# Minibinder design against an endonuclease/exonuclease/phosphatase family protein

Target, a family member from Gammaproteobacteria (possibly a single domain): MRIISFNLEGIQKAKEKGFFTWVAQQDADIICLQNTNADEYQIETSDFNLKDYEPYCFSAADASVGGVAIYSRIPPKAIIRGLGFELADNAGCYIQADFDKVSIASLLLPDAVSQQVSGLNNKYSLADKQHFLTQYASYLEKQKRKRREFLICGSWYIAHQKIDVADWRTQQEQSGFLLEERNWLSYLNDEVGLLDTYREVDREAGKYSWWPSAEAKEKNQGCRYDYTLATQGMRHTVLSAGIYAGQAFSSHAPVIVDYDWELMT

Starting design, an 82-residue minibinder: MIIAELVKIYKDEDIDLEELKKFMIKVAKRNKNGLGIEWGKRYKNYIVKMEKTSETEWEATVYPKYYSPDDKIFEFKLKEEN

Folding the sequences together gives this model.
């Protein structure tokens, strides 16, 4: 089973940069997309079709920003939209596809990075992000009691460890590498039982999924903000993981993970 | 045909090199359209790091399962030939 996760930063913009041509060649079973910046009607039209895939979407209340989607070769048994709290559901942050014994989700966690140089403000404050983290941790505590496996493909906007950031000394004072954010991920790993699938098969430094500019990407001055967290029962099914840092379709890179797992046909 | 060649030995390991080459060829075939993707792959008690480096070429490095970046065991080159 191959799953691709990618933060589009706008489905139309990523299409124009060649994402849909590239992803069609990767033989994925599931494609989890974040930051669609489009409503469900726009996504379900022919402009964003992939042959042999059905799209499932959850848009923000303001559909011009945020939203998530799942493209699937295999019909899911159910689709769940949202996390059941207002901040997440108004932002279109979460969609989940349920299969036999595994659920696969696309998550867009709030980006609270402040950019004051040009007078730009983030869509989300640091307080909004902290509120989201608290509510989502409570949701995940309930989820861990279910008798099924979960794969949460996400743009998390948190780099977990120093190995996940090129310039960790500078970044530790900013959202995306704050101690409380890193501790929250450690809590998910140690107490909730969610493992980082990429780190099961790749333990090298210099492996990032996001860069603040084209110049930063050229110098590999990035962060690993995009990854799939999995329940413990999936640990030994993780066969491979890779990051496509070649052609830029957004400021993020596609993350590819292969599992020794058969989705029900 | 894809051919895998051992190009460097960093550590002596008692491993079936022909079986390992067959594994690498299978991974390369599955990832023919993955130019610019570098990925880690589980193989027994090892991690095989592979990258497609051109339309017809791959590089592979073999590490212990719980490796640090300097714990290389083998390096391979793979090439698709007519």
């Amino acid at each position: 089973m191959r799953i691709i996760s990618f933060n589009l930063e706008g489905i139309q913009k990523a299409k124009e940069k060649g994402f849909f041509t590239w992803v069609a060649q990767q033989d994925a079973d599931i494609i989890c997309l974040q930051n669609t910046n489009a409503d469900e009607y726009q996504i379900e039209t022919s402009d964003f079709n992939l042959k042999d895939y059905e799209p499932y979407c959850f848009s923000a209340a303001d559909a011009s920003v945020g939203g998530v989607a799942i493209y699937s070769r295999i019909p899911p048994k159910a689709i769940i939209r949202g996390l059941g709290f207002e901040l997440a559901d108004n932002a279109g942050c979460y969609i989940q596809a349920d299969f036999d014994k595994v659920s696969i989700a696309s998550l867009l966690l709030p980006d609270a990075v402040s950019q004051q140089v040009s007078g730009l403000n983030n869509k989300y404050s640091l307080a909004d992000k902290q509120h989201f983290l608290t509510q989502y941790a409570s949701y995940l505590e309930k989820q861990k009691r279910k008798r099924r496996e979960f794969l949460i493909c996400g743009s998390w906007y948190i780099a977990h460890q120093k190995i996940d950031v090129a310039d960790w000394r500078t970044q530790q004072e900013q959202s995306g590498f704050l101690l409380e954010e890193r501790n929250w991920l450690s809590y998910l790993n140690d107490e909730v039982g969610l493992l980082d699938t990429y780190r099961e098969v790749d333990r090298e430094a210099g492996k990032y999924s996001w860069w603040p500019s084209a110049e930063a990407k050229e110098k590999n001055q990035g962060c690993r903000y995009d990854y799939t967290l999995a329940t413990q029962g999936m640990r030994h099914t993780v066969l491979s993981a890779g990051i496509y840092a070649g052609q830029a379709f957004s400021s993020h890179a596609p993350v590819i993970v292969d599992y020794d797992w058969e989705l029900m046909t | 045909m894809i051919i895998a060649e051992l190009v460097k030995i960093y550590k002596d390991e008692d491993i079936d090199l022909e079986e390992l080459k067959k594994f690498m060829i299978k991974v390369a075939k599955r990832n023919k359209n993955g130019l610019g993707i570098e990925w880690g792959k589980r193989y027994k008690n090892y991690i095989v790091k592979m990258e497609k480096t051109s339309e017809t070429e791959w590089e592979a490095t073999v590490y212990p399962k719980y490796y640090s970046p300097d714990d290389k065991i083998f390096e391979f080159k793979l090439k698709e030939e007519n």

The site centers on the target's strand from L239 to I243. Around it lie the hydrophobic side chains of target W22, Y244 and I256, and a largely charged stretch from E200 to K207.

All structures and outcomes here come from computer prediction, and none is measured in an assay. Each mutant is built from and compared with the reference, the best design so far, and its substitutions carry forward only if it becomes the new reference.

## 1. K49Y

Binder K49 sits in strand 3. The starting design has no reliable placement on the target, so its contacts are unknown. For this binder, K49Y is predicted to hinder binding. The substitution trades a flexible, positive side chain for an aromatic ring, but the mutant's placement is also uncertain, so no contact explains the loss.

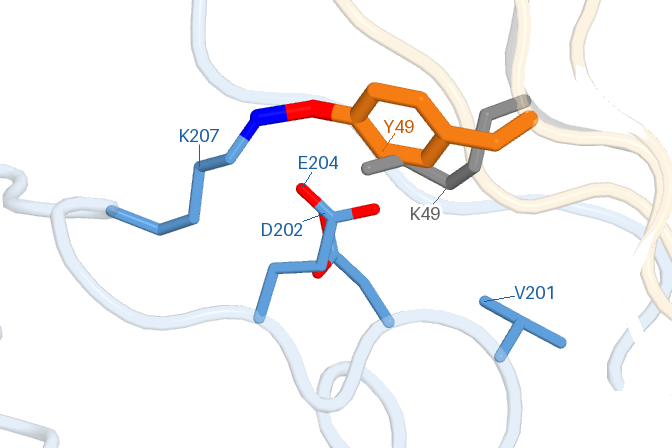
K49Y, with the old side chain in gray, the new one in orange, and target V201, D202, E204 and K207 in blue. In every panel, a dashed line is a polar contact in that particular model; the text counts only contacts that most of the models share.

## 2. W39L+R42L

Binder W39 and R42 lie in strand 2, with no established partners. Of the reference and this mutant, the better predicted binder is the reference. The pose stays unresolved, and the cost could come from losing the large ring, the positive charge or both.

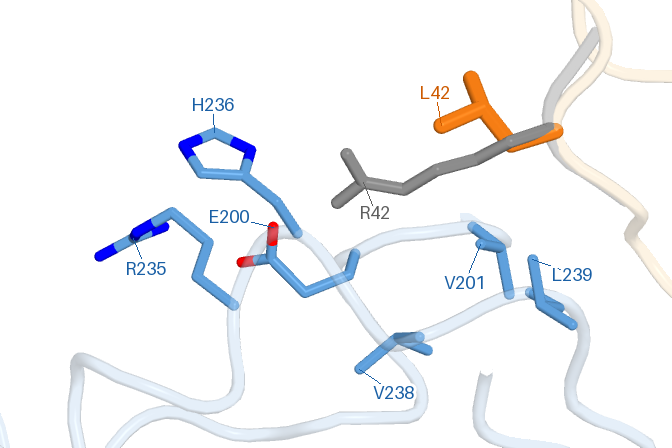
R42L, with target E200, V201, R235, V238 and L239.

## 3. N33H

Binder N33 is a loop residue whose contacts cannot be assigned. The N33H form is expected to grip the target about as tightly as the reference, and is not kept. Exchanging one polar side chain for another leaves the placement in doubt.

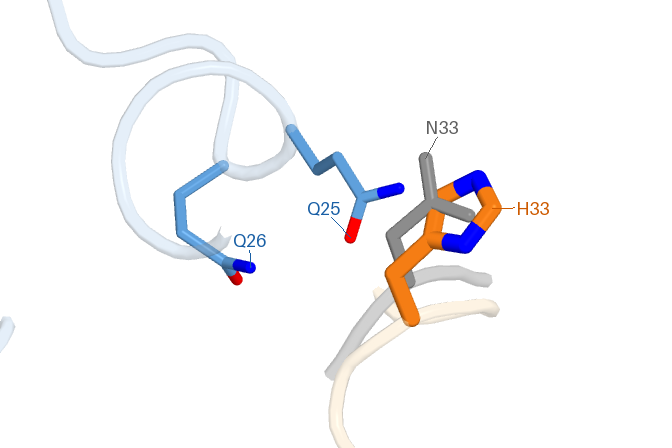
N33H, with target Q25 and Q26.

## 4. R30A+Y66E

Binder R30 is in helix 1 and Y66 is in a loop, both without known partners. Predicted binding by this mutant trails that of the reference. Both substitutions make the binder more negative and remove bulk, but there is no dependable pose to interpret, and their effects cannot be separated.

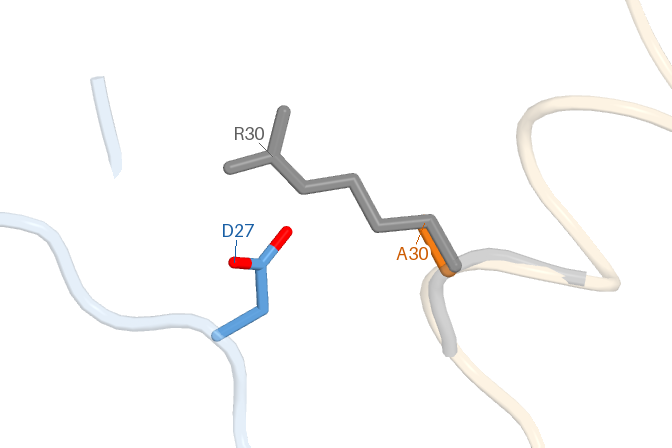
R30A near target D27, with the old binder laid onto the new pose.

## 5. I47Y

Binder I47 lies in strand 3, its contacts undetermined. With I47Y, the binder is modelled as holding the target more loosely. A branched aliphatic side chain gives way to a larger aromatic one, but the complex is too uncertain to show why that hurts.

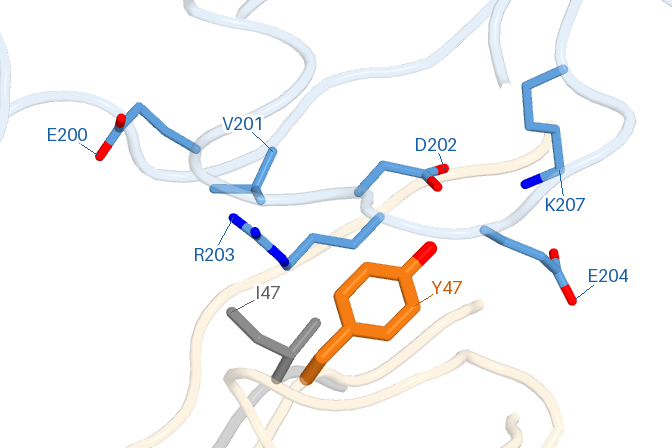
I47Y, with target E200 through E204 and K207.

## 6. G36Q

Binder G36 sits in a loop, with no identifiable target neighbors. G36Q hinders computed binding. The mutant does not settle into a clear pose either. Glycine allows backbone shapes that other residues resist, so the loop may need that freedom.

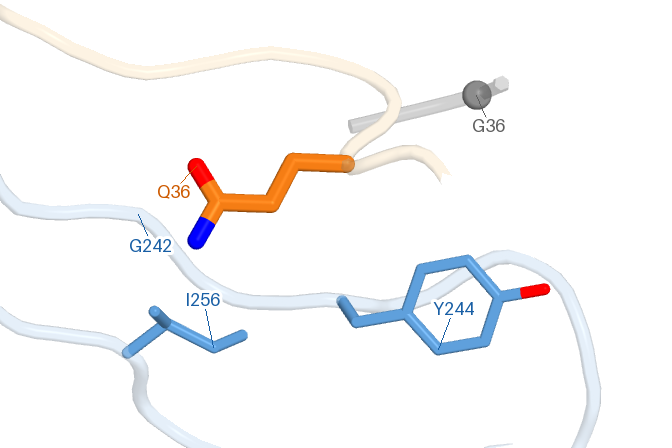
G36Q near target G242, Y244 and I256, with the old binder laid onto the new pose.

## 7. I37E

Binder I37 is next along the same loop, and its partners are likewise unknown. Between the reference and I37E, the prediction favors the reference. No new contacts can be trusted, though a charge may be a poor replacement for a hydrophobic group here.

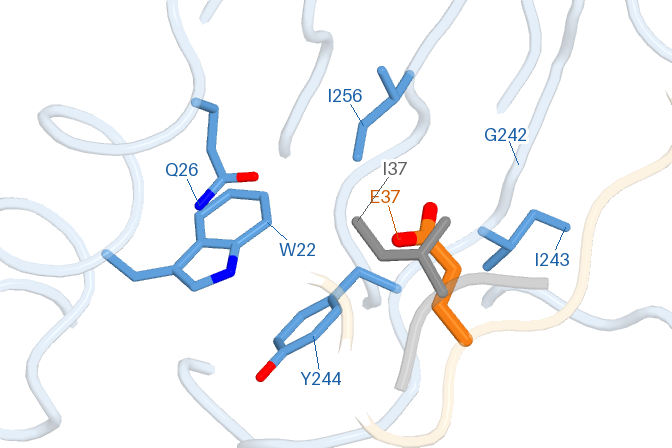
I37E, with target W22, G242, Y244 and I256.

## 8. I37L

This substitution keeps the size and hydrophobicity of binder I37, still without assigned contacts, and moves its branch point. The I37L form is predicted to grip the target less tightly. Its placement remains unclear, but a loss from so conservative a change suggests that shape matters at this position.

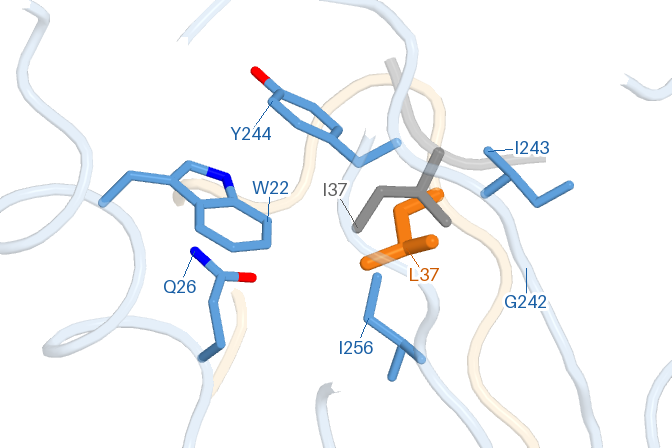
I37L, with target W22, G242, Y244 and I256.

## 9. G40S

Binder G40, in strand 2, has no side chain and no known contacts. Predicted binding by G40S far surpasses that of the reference, and this mutant becomes the new reference.

The binder now takes a well-defined pose. Its S40 rests against target V201 and D202 and hydrogen-bonds to the V201 backbone, while its own backbone pairs with that of target A241. Serine may help by adding a small polar anchor, by steadying strand 2, or both. The backbone pairing itself does not require a serine.

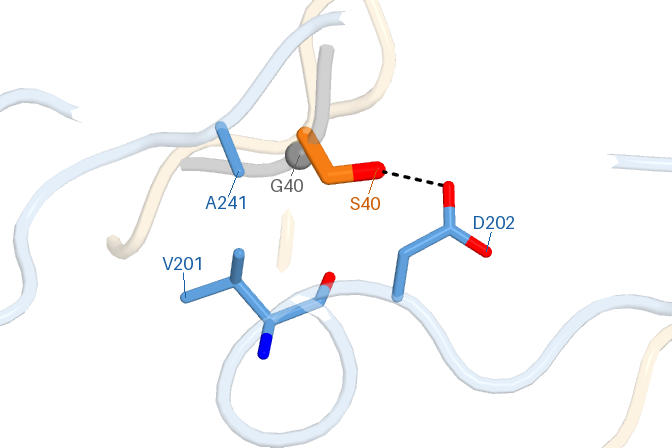
G40S, with target V201, D202 and A241.

## 10. N33H

In the new reference, binder N33 lies against target Q25, and its backbone hydrogen-bonds to target Q26. With N33H, the binder is expected to hold the target much as the reference does, so G40S alone carries forward.

H33 keeps both contacts, and a backbone hydrogen bond appears between binder E38 and target I243 without evident benefit. The bond to Q26 uses the binder's main chain, which probably explains why either side chain serves.

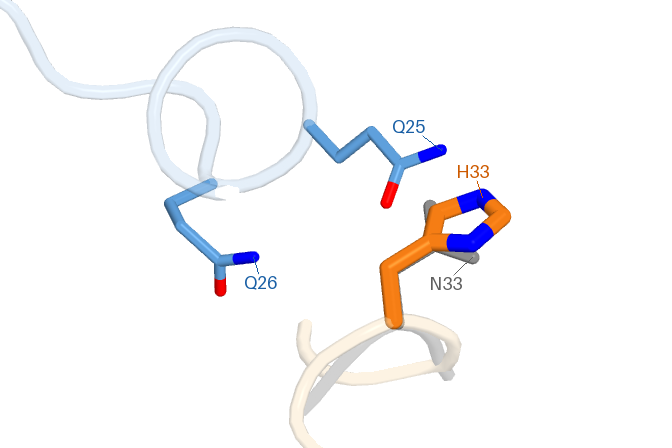
N33H, shown beside target Q25 and Q26.

## 11. S40G+K41H

Binder S40 contacts target V201, D202 and A241, and its strand 2 neighbor K41 leans on target S240. For this binder, S40G+K41H greatly helps predicted binding, and the mutant becomes the reference.

Binder G40 gives up the contacts with V201 and D202 but keeps the backbone bond to A241. H41 both touches target S240 and hydrogen-bonds to it. Elsewhere, binder R42 gains a hydrogen bond to the backbone of target V238, and binder K49 stops packing against target E204.

With glycine restored, this mutant differs from the starting design only by K41H, so histidine accounts for the gain over the start. Its compact ring plausibly suits the short target serine better than a long lysine does. Whether glycine or serine is preferable next to H41 is untested.

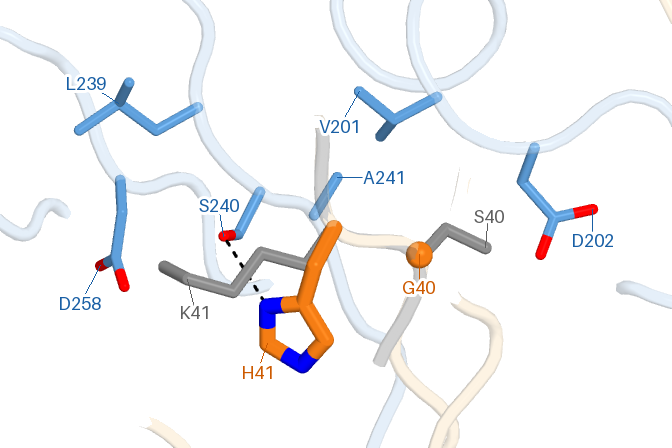
S40G+K41H, with target V201, D202, S240 and A241.

## 12. I37M+E38N

Binder I37 nestles among target W22, G242, Y244 and I256. Binder E38, in strand 2, forms a salt bridge with target K207 and pairs with the backbone of target I243. Of the two designs, the reference is by far the better predicted binder.

M37 picks up target I243 but loses W22, and N38 only grazes the target, without the salt bridge or backbone bond. Binder N33 and W39 also lose contacts with target Q26 and R2, respectively, while binder R42 gains contacts with target H236. This end of the paired strand seems to loosen, though either substitution could be responsible.

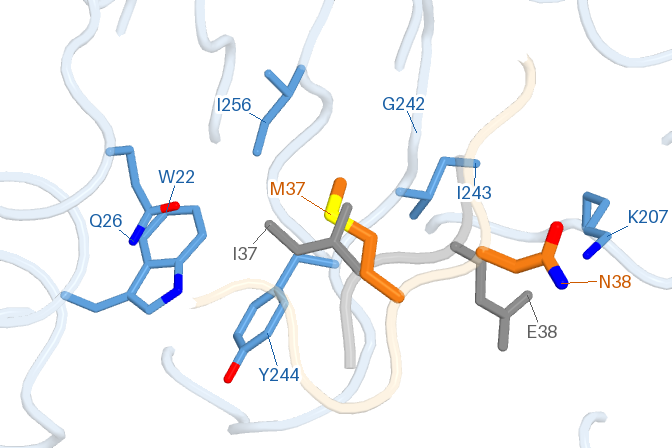
I37M+E38N, with target W22, K207, I243, Y244 and I256.

## 13. K49H

Binder K49 reaches from strand 3 to form salt bridges with target D202 and E204, close to the like charge of target K207. The K49H form is modelled as gripping the target far less tightly.

H49 touches E204 and hydrogen-bonds to it, but the salt bridges are gone. Histidine is shorter and mostly uncharged, so this acidic loop probably wants a positive charge with enough reach. The earlier loss with K49Y fits that reading.

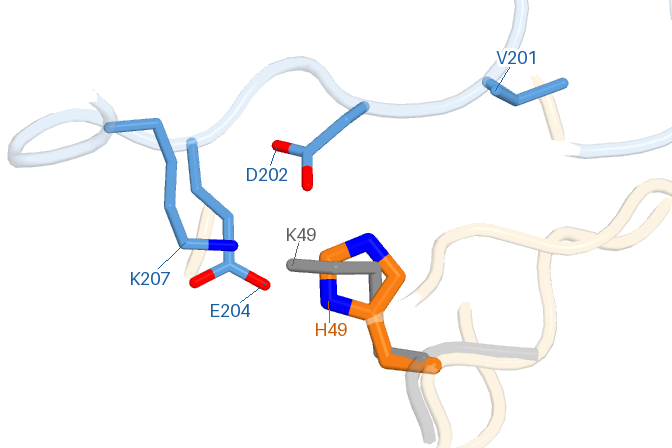
K49H, with target D202, E204 and K207.

## 14. I37W

Binder I37 occupies the patch formed by target W22, G242, Y244 and I256. Computed binding by I37W falls far behind that of the reference.

W37 retains only Y244 and I256. Binder W39 loses its packing against target R2 and S240, and binder N33 its bond to target Q26. New contacts, from binder R30 to target D258 and binder H41 to target L239, do not compensate. The bulky ring likely fits poorly and shifts the surrounding interface, consistent with the shape preference suggested by I37L.

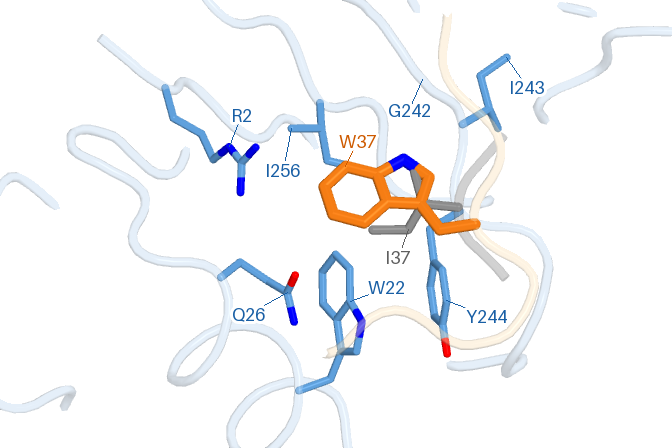
I37W, with target R2, W22, Q26, G242, Y244 and I256.

## 15. G36Y

Binder G36 only brushes target I243, Y244 and A245. With G36Y, the binder is predicted to hold the target much more loosely.

Y36 lies against target Y244 and G246 and adds a backbone hydrogen bond with target A245, so the contacts do not explain the loss. Since glutamine also fares worse here, the loop may depend on a conformation that favors glycine.

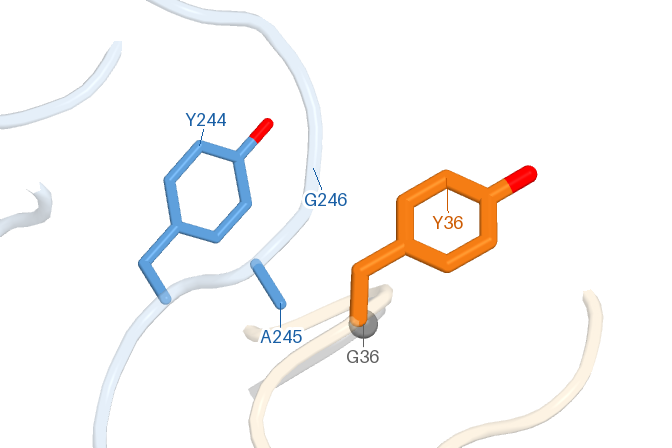
G36Y, with target Y244, A245 and G246.

## 16. R42K

Binder R42, in strand 2, forms a salt bridge with target E200 and a hydrogen bond to the backbone of target V238. It also touches target L239 and pairs with its backbone. For this binder, R42K helps predicted binding, and the mutant becomes the reference.

K42 keeps the salt bridge and those hydrogen bonds, and adds a bond to the backbone of target R235. Its packing moves from L239 to target E200, V201 and V238. Lysine's smaller charged tip probably fits among these groups better than arginine's broad, flat one.

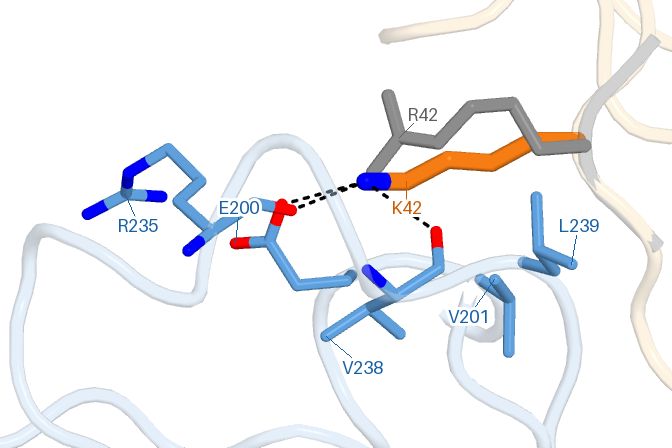
R42K, with target E200, V201, R235, V238 and L239.

## Final design

The best design overall is the starting sequence with K41H+R42K. It has a confidently modelled interface and is predicted to bind far better than the start.

Final sequence: MIIAELVKIYKDEDIDLEELKKFMIKVAKRNKNGLGIEWGHKYKNYIVKMEKTSETEWEATVYPKYYSPDDKIFEFKLKEEN

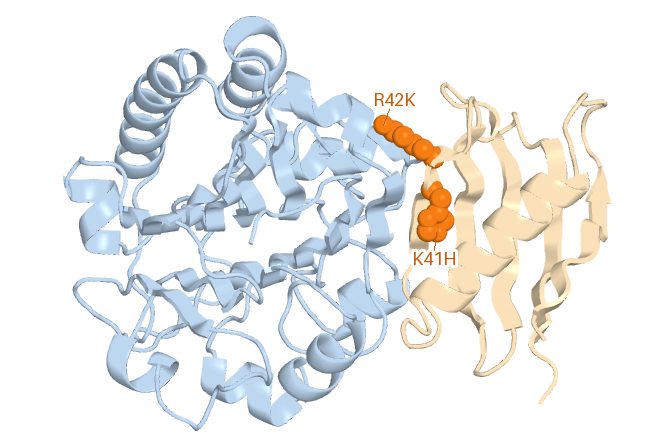
The final complex, with the target in pale blue, the binder in pale orange and the side chains that differ from the start as orange spheres.

## What this target wants

The predictions favor a binder strand that pairs with the target's, joining the backbones of binder positions 38, 40 and 42 to target I243, A241 and L239. Along it, they favor histidine at 41 to bond with target S240, and lysine at 42 to reach target E200 and nearby backbone groups. Position 40 pairs as either glycine or serine.

Binder I37 and W39 supply hydrophobic packing, the first beside target W22 and Y244, the second across the target strand and I256. Binder K49 meets the acidic target D202 and E204, and binder E38 meets target K207. The case for W39 and E38 is less direct, since neither is changed alone.

The predictions disfavor replacing binder G36, altering the shape or polarity of I37, putting tyrosine at 47, or removing the charge at 49. Position 33 accepts asparagine or histidine. Larger side chains and extra contacts do not by themselves improve predicted binding.